The target was the LTD domain of the Caenorhabditis elegans intermediate filament protein ifa-2: SRTSYQRSAKGNVAIKETSPEGKFVILENTHRAKEEPLGDWKLKRKIDGKREIVFTFPSDYILHPFQSVKIFARGQGIANPPEVLIFEGDETFGVGANVQTILYNNKGEERATHIQRQ

The starting binder was an antibody Fv: VH: QVQLQQSGPRLVRPSQTLSLTCAISGDSVSNTEFLWSWIRQSPSRGLEWLGRTYYDEEFVNDYAVSVKSRITVNPDTSRNQFTLQLNSVTPEDTALYYCARFPLKPGLKIEDLYYWGQGTLVTVSS VL: QSALTQPASVSGSPGQSITISCTGTSSLVGYMDHVSWYQQHPDKAPKVLLYEASKRASGVSSRFSGSKSGNTASLTISGLQAEDQADYHCSSITSSGEEVFGGGTKLTVL

The site centered on the target loop from T30 to K34, together with the strand residues K16, E28, F66 and Q67. The heavy chain mainly met the loop, the light chain mainly met the strands, and both touched R32. Binder residues carry the prefix H: (heavy) or L: (light), target residues carry none, and numbering is sequential along each chain. All structures and changes in binding were computed rather than measured. The parent sequence means the best design at each step.

## Variant 1

The first mutation was H to Y at position L:34 in CDR-L1, where histidine hydrogen-bonded to E28 and lay against F66. The result was a predicted loss, so histidine stayed. Tyrosine kept both contacts, but L:D33 came close to the like-charged E28 and L:I93 left R32, which may have outweighed new contacts with P65.

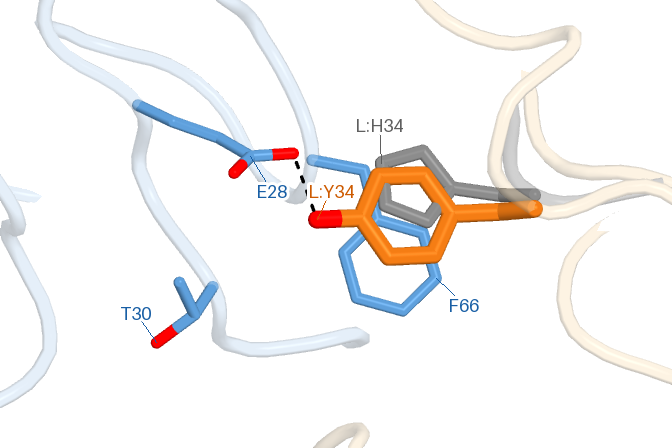
H to Y at position L:34 beside E28, T30 and F66, with the old side chain gray, the new one orange and target residues blue. Here and below, any dashes link polar atoms that lie close in one sampled model; the text follows the consensus of the predictions, so the two can differ.

## Variant 2

In CDR-L3, I to V at position L:93 shortened a side chain that touched R32 and F66. Predicted binding was about the same, and the parent sequence stood. Valine reached only F66, and the backbone of H:P103 lost its hydrogen bond to R32, both apparently tolerable changes.

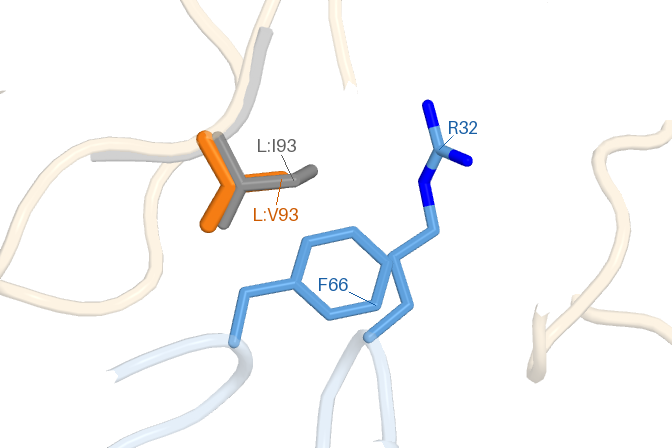
I to V at position L:93, with R32 and F66.

## Variant 3

The mutation I to L at position H:110 altered a CDR-H3 residue with no lasting target contact. The calculation showed no clear preference, so isoleucine remained. Leucine made no steady contact either, which probably explains the indifference.

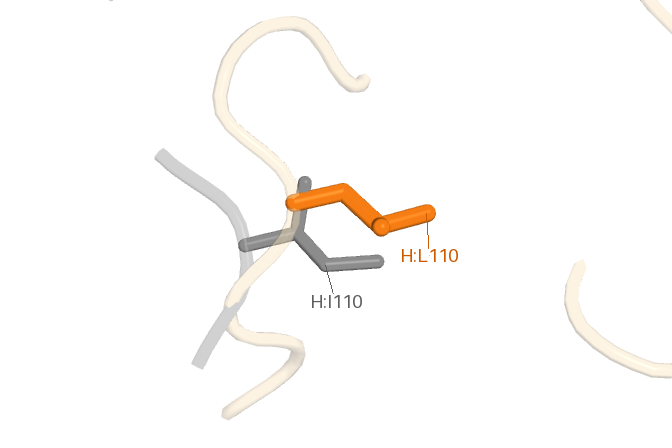
I to L at position H:110, with no target residue close enough to draw.

## Variant 4

Next, G to I at position L:30 added a side chain where CDR-L1 grazed F66. The variant matched the parent sequence in silico and was set aside. Isoleucine found no stable partner. L:D33 again approached E28, suggesting that this approach alone need not be costly.

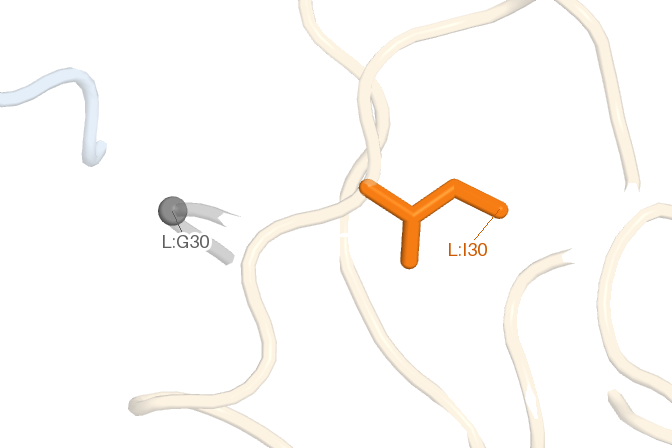
G to I at position L:30, with the old binder laid onto the new pose and no target residue near enough to draw.

## Variant 5

The mutation E to D at position H:111 shortened a CDR-H3 acid that had no consistent contact with the target. Predicted binding hardly moved, and glutamate was retained. Aspartate kept the charge and likewise stayed out of the interface.

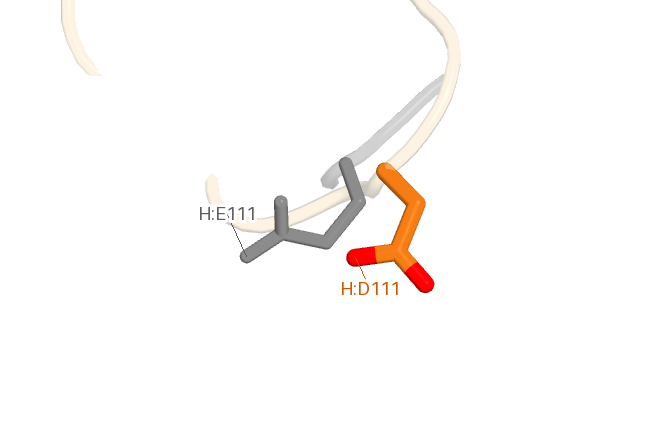
E to D at position H:111, with no target residue within drawing range.

## Variant 6

In CDR-H3, K to Y at position H:105 replaced a lysine that hydrogen-bonded to N12 and the G11 backbone and rested against T30 and H31. A slight predicted gain made this the new parent sequence. Tyrosine kept only the contact with H31. An aromatic ring may suit that histidine, and exposed hydrogen bonds are often worth little because water competes for them.

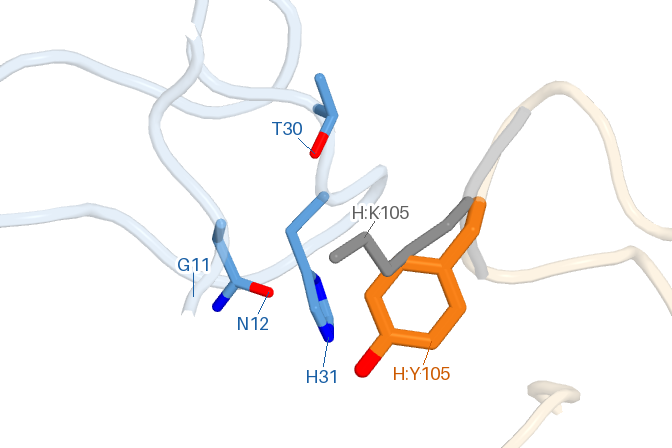
K to Y at position H:105, with G11, N12, T30 and H31.

## Variant 7

The mutation Y to T at position L:31 removed a CDR-L1 ring that lay against F66 and Q67. This variant was predicted to bind more tightly and became the parent sequence. Threonine touched the same two residues, so the contacts did not explain the gain, although a smaller side chain may have fitted more easily.

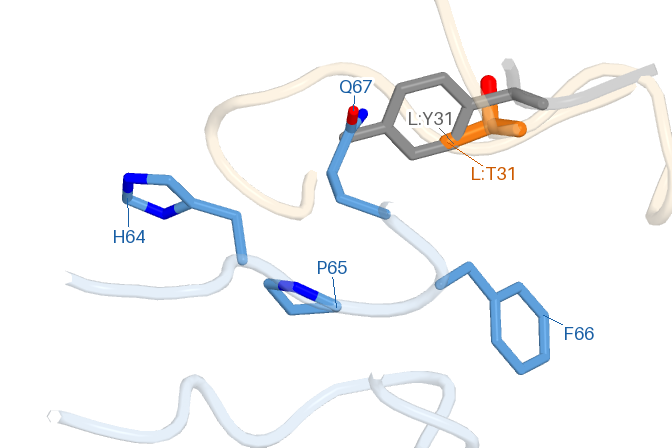
Y to T at position L:31, with H64, P65, F66 and Q67.

## Variant 8

In CDR-L3, S to L at position L:95 changed a residue whose backbone hydrogen-bonded to H64. The calculation was essentially neutral, and serine stayed. Leucine met Q67 and E83, and the neighboring backbone bonded to Q67. However, L:T31 lost its contacts and L:H34 its bond to E28, so gains and losses may have canceled.

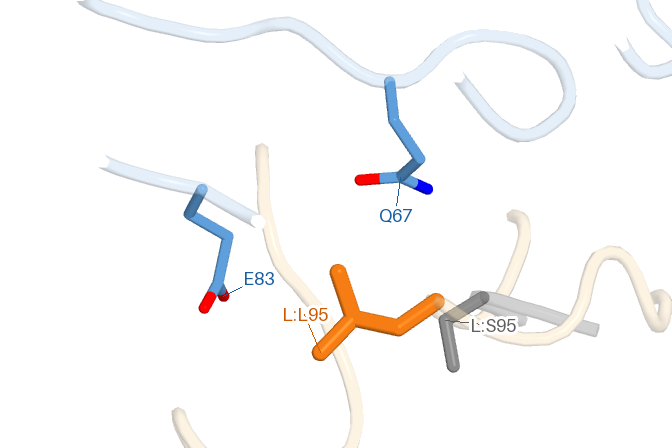
S to L at position L:95, with Q67 and E83.

## Variant 9

The mutation D to Q at position H:56 neutralized a CDR-H2 residue that formed a salt bridge with K34. Predicted binding was slightly weaker, and aspartate was kept. Glutamine only brushed H31. New contacts elsewhere with F66 and S68 apparently fell short of replacing the charge pair.

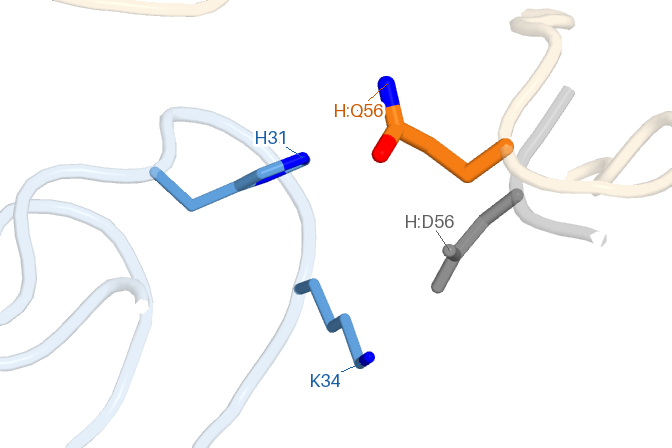
D to Q at position H:56, with H31 and K34.

## Variant 10

Two mutations came together: L to A at position H:35, where CDR-H1 leaned on R32, and T to Y at position L:31, where threonine touched F66 and Q67. The pair underperformed in silico and was dropped. Alanine lost contact with R32, tyrosine lay against Q67, S68 and E83 and hydrogen-bonded to the last, and the salt bridge from L:D33 to K16 broke. Undoing variant 7 could account for the loss, so the effect of alanine remained unknown.

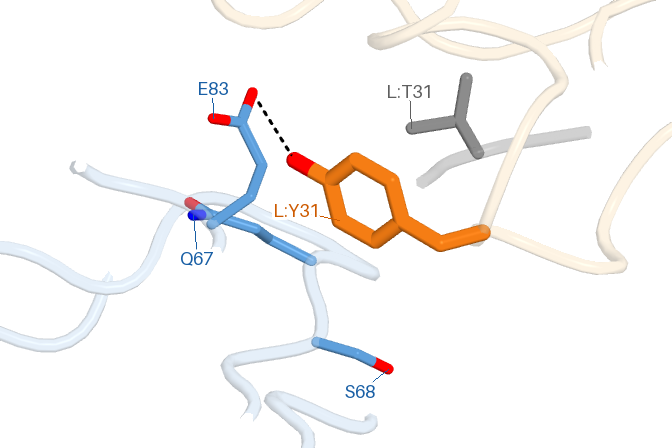
T to Y at position L:31, with Q67, S68 and E83 and the old binder laid onto the new pose.

## Variant 11

The mutation L to E at position H:35 placed an acid where leucine lay against R32. Predicted binding was little changed, and leucine remained. Glutamate only skimmed R32 without forming a salt bridge, and H:F102 lost its contact with that arginine. Placing opposite charges near each other was not enough to pair them.

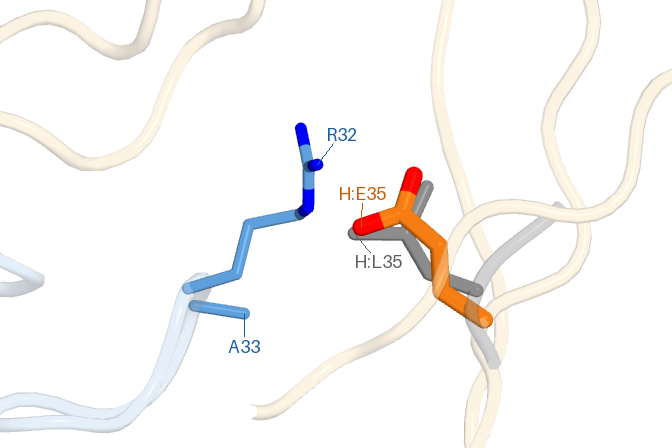
L to E at position H:35, with R32 and A33.

## Variant 12

The mutation H to Y at position L:34 recurred in the current parent sequence, whose histidine still bonded to E28 and touched F66. This time the calculation favored neither residue, and histidine stayed. Tyrosine made the same contacts as in variant 1 without the shifts elsewhere, suggesting that the earlier loss depended on its surroundings.

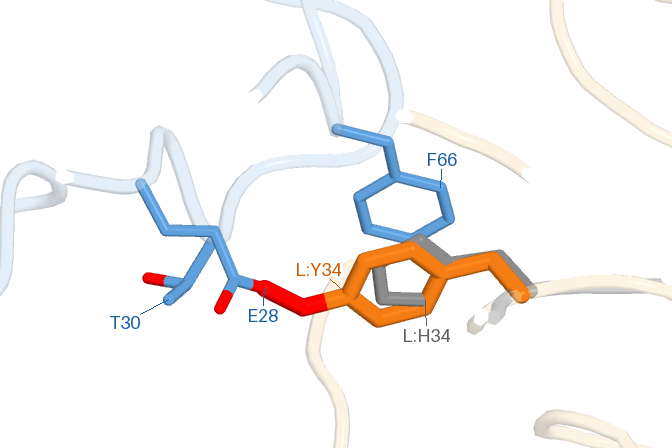
H to Y at position L:34, with E28, T30 and F66.

## Variant 13

This variant combined R to I at position H:52 with E to L at position L:99. The CDR-H2 arginine had rested on A33, and the CDR-L3 glutamate had formed a salt bridge with R32. The pair was strongly disfavored by the calculation and was discarded. No reliable pose emerged from which to read new contacts. Losing the salt bridge was a plausible cause, but neither mutation was tested alone.

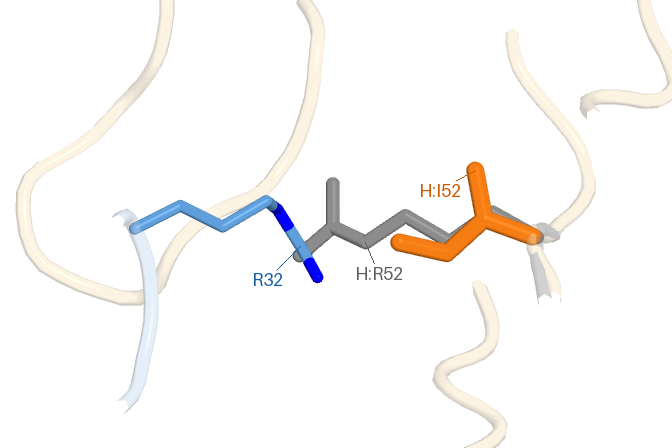
R to I at position H:52, with R32 and the old binder laid onto the new pose.

## Variant 14

The mutation I to Y at position L:93 enlarged the side chain touching R32 and F66. A large predicted loss followed, and isoleucine was retained. Tyrosine kept both contacts and added a hydrogen bond to R32, but the salt bridge from L:E99 disappeared. Since the smaller valine had been tolerated, the bulky ring probably disturbed that charge pair.

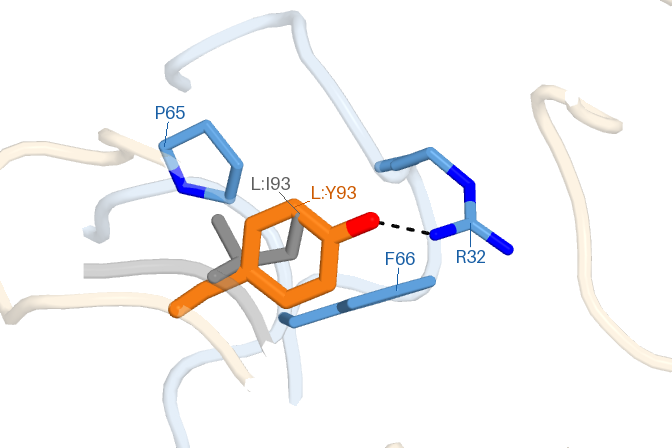
I to Y at position L:93, with R32, P65 and F66.

## Variant 15

In CDR-H3, Y to W at position H:114 replaced a tyrosine that hydrogen-bonded to R32 in the parent sequence. The variant was predicted to bind more weakly and was not kept. Tryptophan only grazed R32, and the H:P103 backbone also lost its bond to it. A larger ring lacking the hydroxyl seemed to suit the arginine less well.

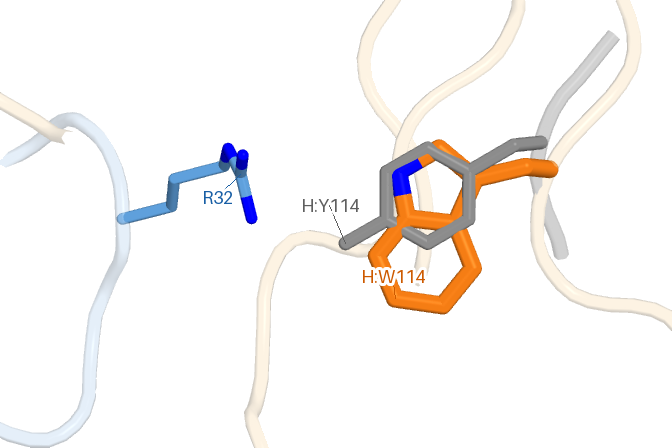
Y to W at position H:114, with R32.

## Variant 16

The mutation F to Q at position H:102 exchanged a CDR-H3 ring lying against R32 for an amide. Predicted binding was far weaker, so phenylalanine stayed. Glutamine made no lasting contact, L:E99 lost its salt bridge, and L:T31 left F66 and Q67. Aromatic rings pair well with arginine, and this one may have held R32 in place for the glutamate.

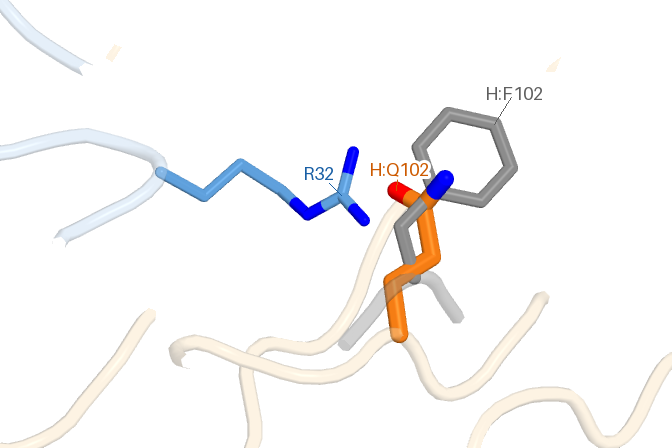
F to Q at position H:102, with R32.

## Variant 17

Here L to T at position H:104 accompanied S to Y at position L:26. The CDR-H3 leucine touched H31 and shared a backbone-to-backbone hydrogen bond with R32, while the CDR-L1 serine brushed E83. The pair outperformed the parent sequence in silico and replaced it. Threonine preserved both of leucine's interactions, and tyrosine had no steady target contact. H:D56 gained packing against K34 and L:T31 left F66, but these shifts offered no clear explanation.

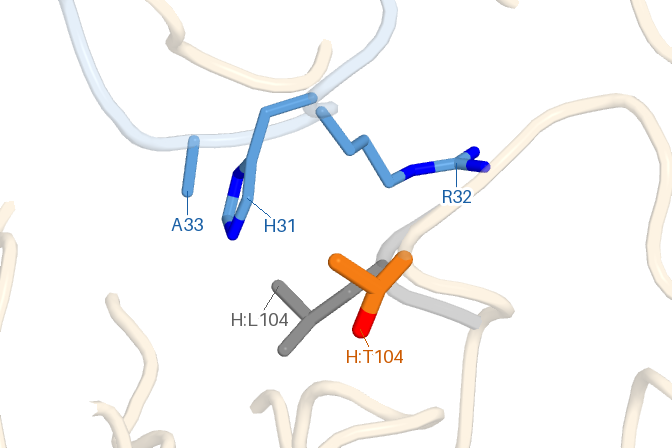
L to T at position H:104, with H31, R32 and A33.

## Variant 18

The mutation T to L at position H:104 restored leucine where threonine touched H31 and bonded to the R32 backbone. Predicted binding stayed about level, so threonine was kept. Leucine made the same contacts, and the shifts at H:D56 and L:T31 reversed. This pointed to L:Y26 as the likelier source of the preceding gain, perhaps through an indirect effect on its loop.

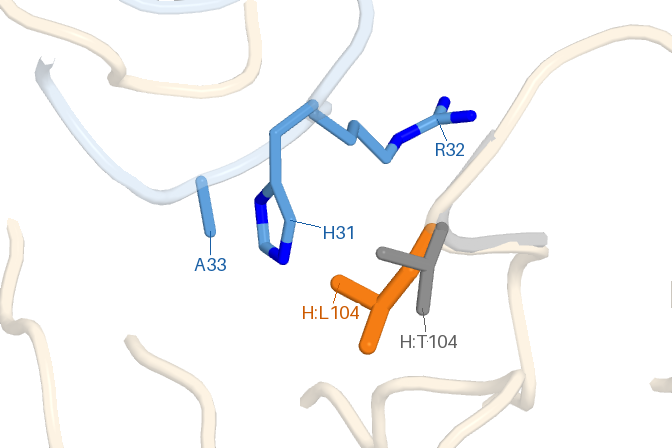
T to L at position H:104, with H31, R32 and A33.

## The resulting design

The best design was variant 17: VH: QVQLQQSGPRLVRPSQTLSLTCAISGDSVSNTEFLWSWIRQSPSRGLEWLGRTYYDEEFVNDYAVSVKSRITVNPDTSRNQFTLQLNSVTPEDTALYYCARFPTYPGLKIEDLYYWGQGTLVTVSS VL: QSALTQPASVSGSPGQSITISCTGTYSLVGTMDHVSWYQQHPDKAPKVLLYEASKRASGVSSRFSGSKSGNTASLTISGLQAEDQADYHCSSITSSGEEVFGGGTKLTVL

It carried H:T104, H:Y105, L:Y26 and L:T31. Its interface was modeled with confidence, and it was predicted to bind far more tightly than the starting Fv.

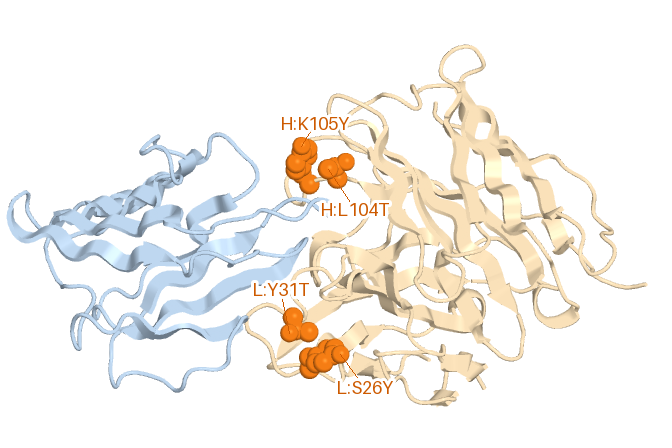
The final complex, with the target pale blue, the binder pale orange and side chains that differ from the start as orange spheres.

Above all, the predictions favored preserving the setting of R32: an aromatic ring at H:102, an acid at L:99, a modest aliphatic side chain at L:93, tyrosine over tryptophan at H:114, and backbone hydrogen bonds from H:103 and H:104. Around this center, they mildly favored an acid at H:56 facing K34. The best design also kept an acid at L:33 for K16, a hydrogen-bonding ring at L:34 for E28, and H:R52 and H:Y54 against A33.

The predicted gains came at the edges, with tyrosine at H:105, the small threonine at L:31 and probably tyrosine at L:26. The mutations to avoid were those that crowded R32 or stripped away its partners, since every large predicted loss involved removing or breaking its salt bridge with L:E99.